The surface this nanobody covers combines helices, strands and loops of its target, an AraC family transcriptional regulator from Rhodococcus. All structures and binding effects here are computed estimates that await experimental confirmation.

Target sequence: MSFEIVKRESADFGGLVLPRTELSSSAHATDLMKFTRERVRQRGVEELATVYVAVPDLGWTAVVGYRCVDLAHLAIGDVLVRVPAGYFAKFTPDGRSSDPIEDVWIQAELAEKEGRIERAYAEELEVFRAPNNVELFISLA

Starting nanobody: QLQLVESGGGLVQAGGSMRLSCAASRNIIVYIVGWHRQAPGKQRELVAKIFGDRTDYADSVKGRFTISRDNTKNTVYLQMNSLKVEDTAVYYCAASLRMTYKEYWGQGTQVTVSS

In silico complex, binder last:
Amino acid sequence: MSFEIVKRESADFGGLVLPRTELSSSAHATDLMKFTRERVRQRGVEELATVYVAVPDLGWTAVVGYRCVDLAHLAIGDVLVRVPAGYFAKFTPDGRSSDPIEDVWIQAELAEKEGRIERAYAEELEVFRAPNNVELFISLA
Amino acid sequence: QLQLVESGGGLVQAGGSMRLSCAASRNIIVYIVGWHRQAPGKQRELVAKIFGDRTDYADSVKGRFTISRDNTKNTVYLQMNSLKVEDTAVYYCAASLRMTYKEYWGQGTQVTVSS
């Protein structure tokens, strides 16, 4: 198993905030995430992304959105999240799951568990080039 | 692809103990694994979850139930002590990755607590 270490420049993302999810009834939270992502996609954005801010003891907060290069194009009601420049471990699907999102997250979790990366628990991004073409970026310490 | 099979349910007297097992078809070290239960006419509710060395419990079972895992057997356990009639339900094992939309569910095992 391999991943790439890449440097990303600072980038802004606009989008809808989803509240931190618990592991109580993930079916409802999963449905909300799916519907929100589809709503954002239907706006005609070309670079759909989800920005996660991990909270090690409590879960995460997600911004389901898009790359925002110009504040004038931030949609009314969206928040802005800045992802600072830094180094990330980049994962792409390698066929271990038929779900590409599950595929990349299994890889990332294994890499951390096996000590091959040190996660910062800062910004973690799913970037979608197409509905079934996801790249996962894990912020490194 | 991940398959989960619960076992260990049955009939038990109030005040008694029971251990449920959830056997997985592959390594589960990276999954969040939880036990849920559903009593007749009620919504399914999370009872306990485990991720890595971290555990969390519903208030109604804290101090009575313990979730644990054996990674060499790909198995998660729910030790249920001081059982009450209110604990009567079908117990389901479920697993997911932290950020994914896909959940894997077992078929469930019945736990009946009689007075």

Numbering is sequential along each chain, not by an antibody scheme. Every edit is made to the working design, the best nanobody so far.

## Trial 1

Problem. What's the likely effect of M99W/E103N in CDR3?

Solution. No real change in binding is predicted. With or without the larger aromatic and neutral amide, the binder has no reliable placement on the target. The starting design stays.

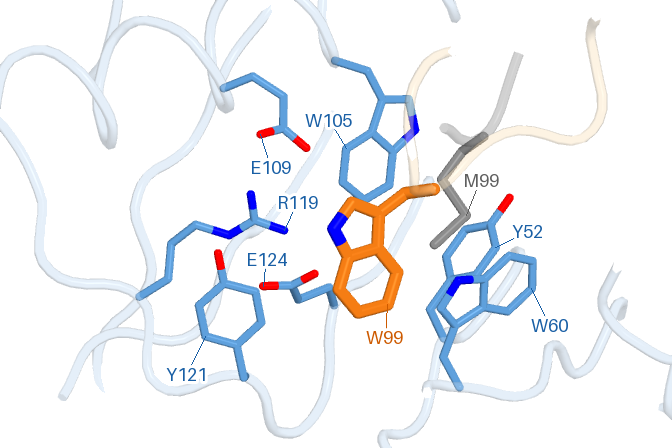
M99W near target Y52, W60 and W105, with the old side chain gray, the new orange and target residues blue. Only one of the repeated predictions is pictured each time, with dashes for its possible hydrogen bonds; a bond that most other predictions lack is treated as absent in the text.

## Trial 2

Problem. Does L97H in CDR3 make this a better binder?

Solution. No, it is predicted to be worse. Histidine is more polar than leucine, but neither version has a dependable pose to explain the loss.

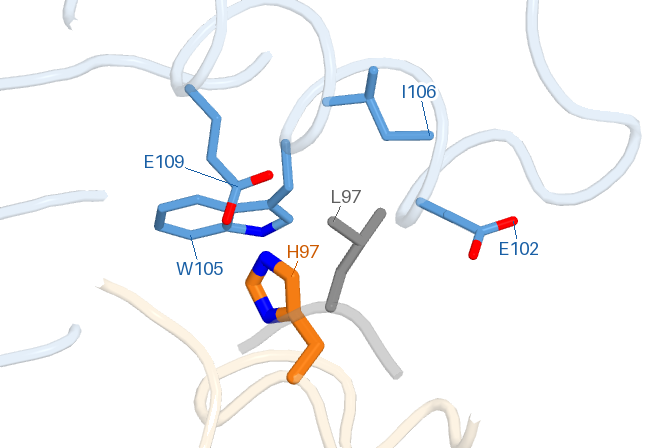
L97H near target E102, W105 and I106.

## Trial 3

Problem. Would K49T/L97Y/Y101L tighten or loosen the grip on the target?

Solution. Loosen it, by prediction. CDR2 loses a charge while CDR3 swaps aromatic and aliphatic side chains. Placement remains uncertain, so the cause is unknown.

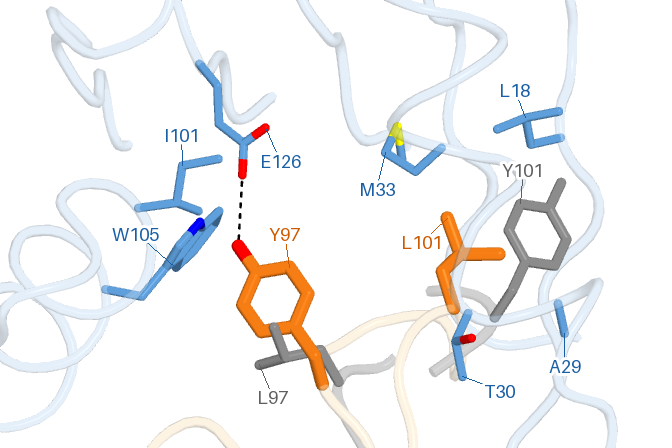
Y101L and L97Y near target L18, M33 and W105, with the old binder laid onto the new pose.

## Trial 4

Problem. In your opinion, does L97T/R98V/E103M push affinity up or down?

Solution. Predicted affinity goes down. CDR3 gives up a leucine and two charges, with no trustworthy contacts to show which matters.

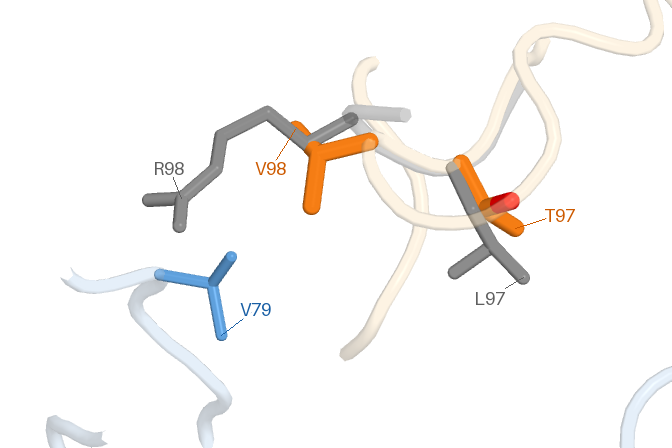
R98V and L97T near target V79, with the old binder laid onto the new pose.

## Trial 5

Problem. What's the likely effect of R98N?

Solution. A loss in binding is expected. This lone edit suggests that arginine's reach or charge is useful, though no reliable pose identifies a partner.

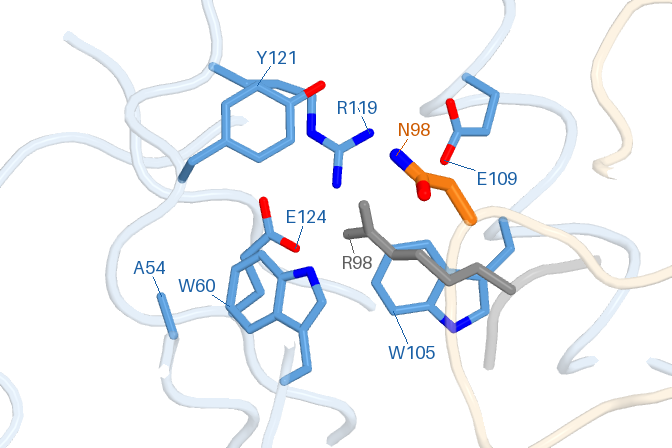
R98N near target W60, E109 and Y121.

## Trial 6

Problem. Does M99V/T100S/Y101W in CDR3 improve the binder?

Solution. Yes, it is predicted to, and all three edits enter the working design. A credible pose emerges, with binder V99 against target Y52, W60 and W105, and binder S100 grazing target W60. Binder W101 rests on target L18, A29, M33 and W60 and makes a backbone hydrogen bond to target T30. Covering this hydrophobic patch plausibly helps, although no single edit can take the credit.

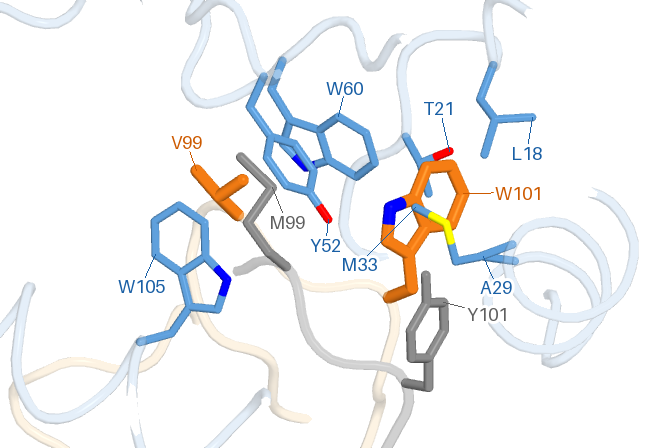
Y101W and M99V near target L18, M33, Y52 and W60.

## Trial 7

Problem. Would R26F/A95I/S96T tighten or loosen the grip?

Solution. The modelled grip loosens greatly. Beforehand, R26 in CDR1 forms a salt bridge with target E102, while binder A95 and S96 brush target L23. Afterward, no dependable pose remains. Lost charge pairing or crowding by branched side chains could be responsible.

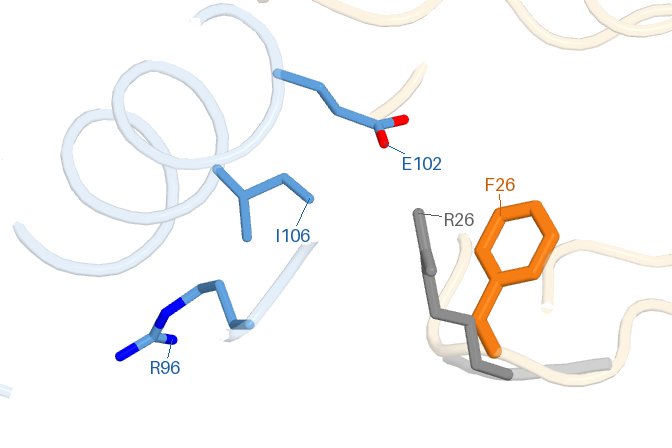
R26F near target R96, E102 and I106, overlaid on the earlier pose.

## Trial 8

Problem. Do you expect K49N/V99W to push affinity up or down?

Solution. Far down, as computed. K49 in CDR2 pairs with target E22, and binder V99 sits among target aromatics, whereas the variant cannot be placed reliably. Asparagine cannot keep the salt bridge, and tryptophan may be too broad for valine's site.

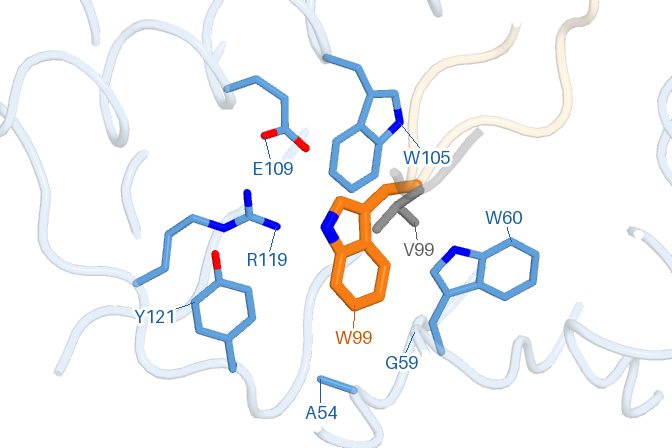
V99W near target W60, W105 and Y121.

## Trial 9

Problem. What's the likely effect of S96L/R98Y?

Solution. A large loss in predicted binding. Binder S96 skims target L23, while binder R98 lies against target L58 and Y121, with a backbone hydrogen bond to target W60. The pose becomes uncertain with the edits, perhaps through added bulk or lost charge.

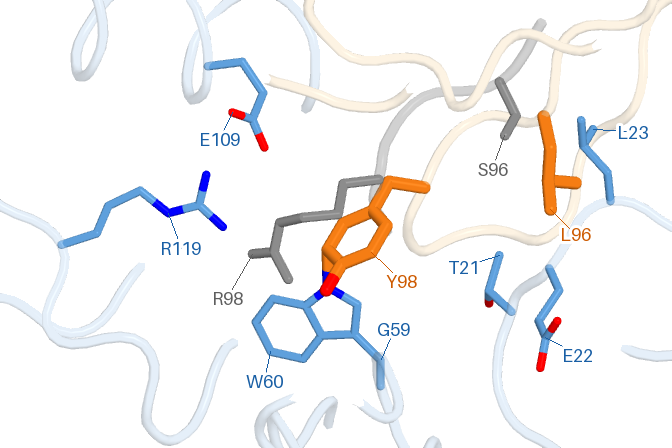
R98Y and S96L near target L23, W60 and E109.

## Trial 10

Problem. Does V99R make this a better binder?

Solution. Yes, a far better one by prediction, and it becomes the working design. Arginine keeps valine's packing against target Y52, W60 and W105, adding a backbone hydrogen bond to Y52 and a salt bridge with target E124. Its long stem and charged tip apparently suit aromatics beside an acid, despite the positive target R119 nearby.

Elsewhere, binder R98 gains salt bridges with target E109 and E112 but loses its bond to target W60. Binder H36 gains a hydrogen bond to the target L23 backbone, and binder F51 and R54 leave target L58.

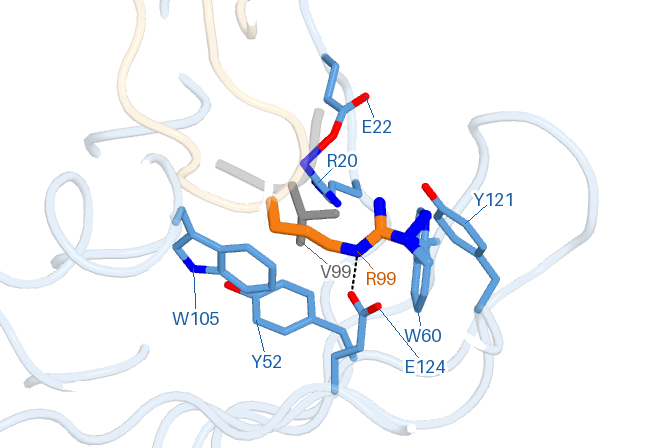
V99R near target Y52, W60, W105 and E124.

## Trial 11

Problem. Would K102T/E103W in CDR3 tighten or loosen the grip?

Solution. Loosen it, as modelled. Binder position 102 trades a salt bridge with target D99 for glancing contact. Binder W103 keeps glutamate's packing against target L23 and adds a backbone hydrogen bond to target T30. Other hydrogen bonds form too, but binder R26 loses its salt bridge, and binder H36 and W101 lose hydrogen bonds. These mixed changes reveal no single cause.

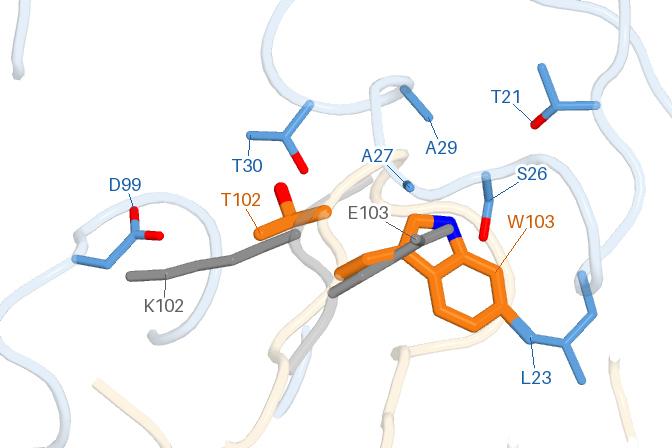
E103W and K102T near target L23, T30 and D99.

## Trial 12

Problem. In your view, does A94D/K102S move affinity up or down?

Solution. Down, the prediction says. Binder position 94 loses its light touch on target L23, and serine gives up the salt bridge to target D99. Binder S100 gains packing, but binder I32 and H36 no longer pack against target L23. Aspartate may unsettle the surroundings of that hydrophobic residue.

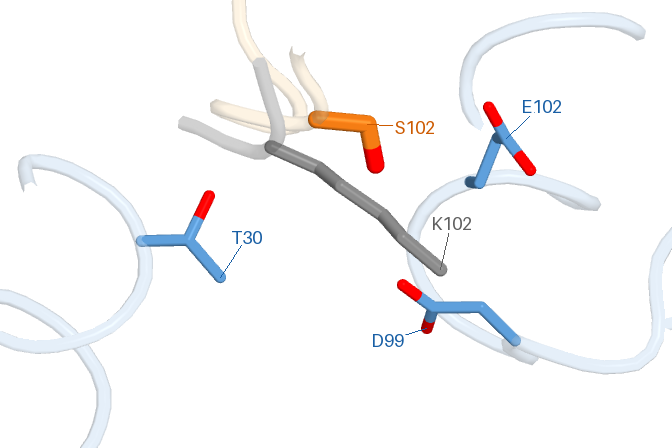
K102S near target T30, D99 and E102.

## Trial 13

Problem. What's the likely effect of I32F/R98E?

Solution. A predicted loss in binding. I32 in CDR1 nestles against target E22 and L23, whereas phenylalanine finds no steady contact. Reversing the charge at binder position 98 replaces salt bridges to target E109 and E112 with pairing to target R20 and a hydrogen bond to target W60. The new partners apparently fail to compensate.

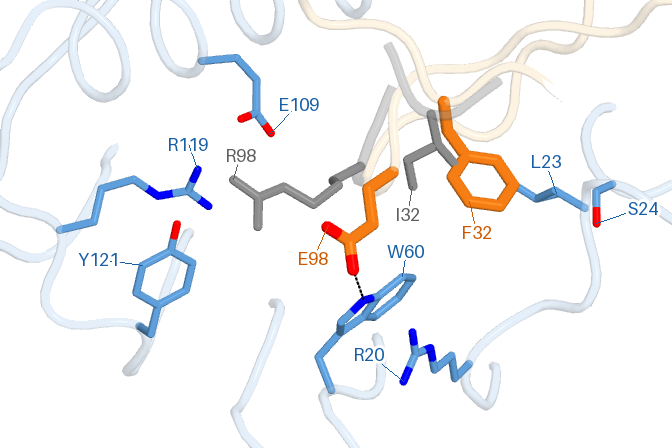
R98E and I32F near target R20, L23, W60 and E109.

## Trial 14

Problem. Does R99E/Y104A improve the binder?

Solution. No, it is predicted to be far worse, with no reliable pose. Glutamate puts a negative charge where arginine pairs with target E124. Alanine removes the CDR3 tyrosine that packs against and hydrogen-bonds to target E102. Either change could be costly.

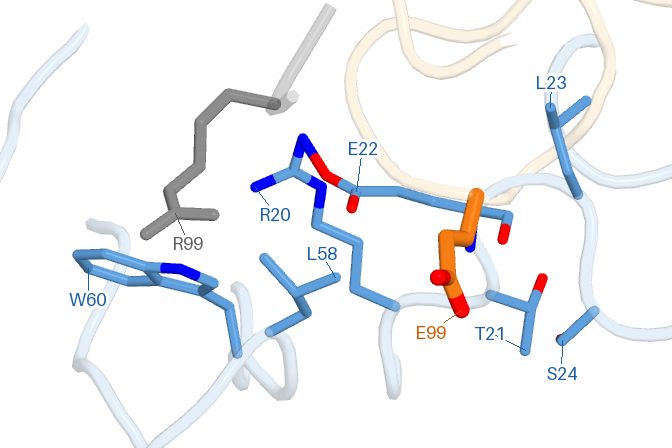
R99E near target R20, E22 and W60, overlaid on the earlier pose.

## Trial 15

Problem. Would I32V/G52D/W101I tighten or loosen the grip?

Solution. It is expected to loosen. D52 in CDR2 gains a salt bridge with target K113, but binder V32 only grazes target L23. Binder W101 spans target L18, R20, A29, M33, Y52 and A62, of which isoleucine keeps just M33. The smaller side chains probably leave too much surface uncovered.

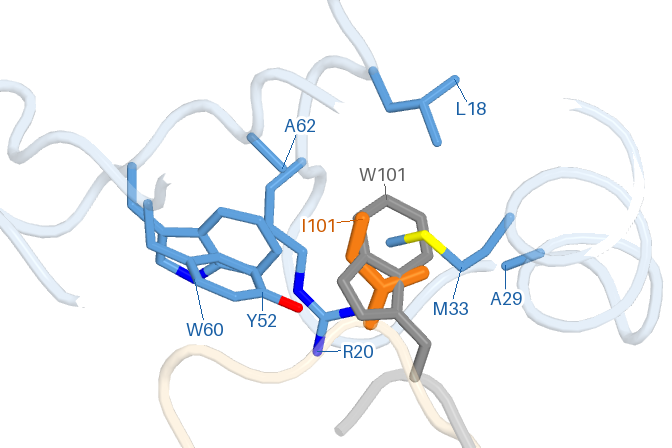
W101I near target L18, M33, Y52 and A62.

## Trial 16

Problem. Would you say G52D/K102E pushes affinity up or down?

Solution. Up, by prediction, and both edits join the working design. Where glycine has no steady contact, binder D52 pairs with target K113. Binder E102 gives up lysine's salt bridge and sits near the like-charged target D99, but packs against target I101.

Binder Q1 and L2 gain backbone hydrogen bonds, and binder R26 switches from target E102 to the target R96 backbone. Binder R99 loses its backbone bond to target Y52 but clears target R119. The gains seem to outweigh any repulsion, though neither edit is tested alone.

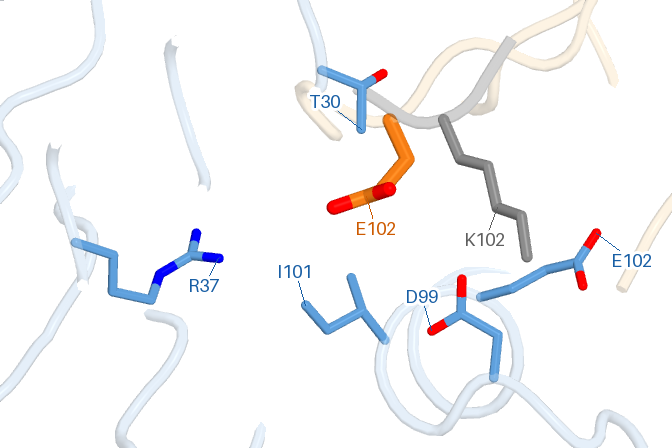
K102E near target R37, D99 and I101.

## Trial 17

Problem. What's the likely effect of A94W/L97W?

Solution. A large loss in binding is expected. Binder A94 lightly touches target L23, and binder L97 fits against target E102, W105 and I106 on a helix. With both tryptophans the pose is uncertain, suggesting too little room for the rings.

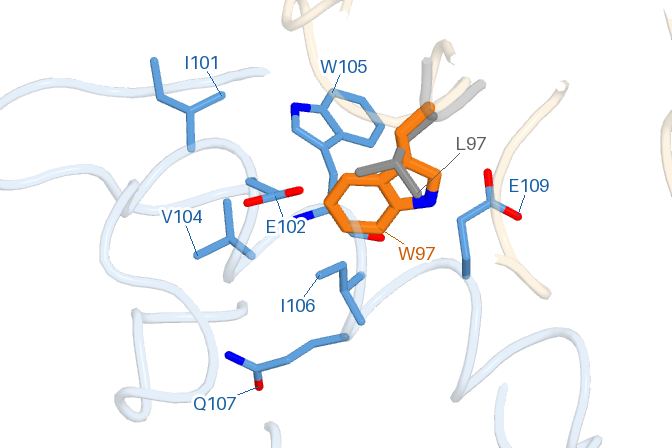
L97W near target E102, W105 and I106, overlaid on the earlier pose.

## What the target wants

The best design carries G52D/M99R/T100S/Y101W/K102E and is predicted to bind far better than the start, with a confidently modelled interface.

Its sequence: QLQLVESGGGLVQAGGSMRLSCAASRNIIVYIVGWHRQAPGKQRELVAKIFDDRTDYADSVKGRFTISRDNTKNTVYLQMNSLKVEDTAVYYCAASLRRSWEEYWGQGTQVTVSS

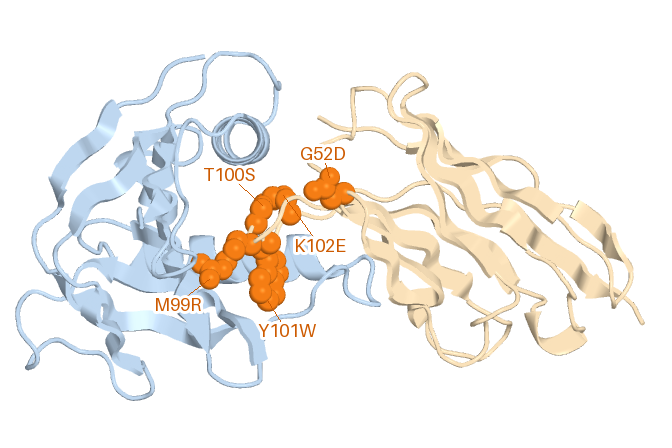
The whole complex, with the target pale blue, the binder pale orange and side chains that differ from the start as orange spheres.

The predictions favor an interface centred on CDR3. The clearest preference is arginine at binder position 99, lying along target Y52, W60 and W105 to reach E124. They also favor binder L97 against the helix, binder R98 facing target E109 and E112 and, on evidence from combined edits, a broad aromatic at 101 over target L18 and M33.

Less certainly, they favor binder I32 beside target L23, a positive charge at 49 for target E22 and an acid at 52 for target K113, with binder R26 and Y104 retained. A salt bridge to target D99 appears dispensable. The binder changes they discourage, all tested in combinations, are acids at 98 or 99, smaller aliphatic side chains at 101 and extra bulk across 94 to 97.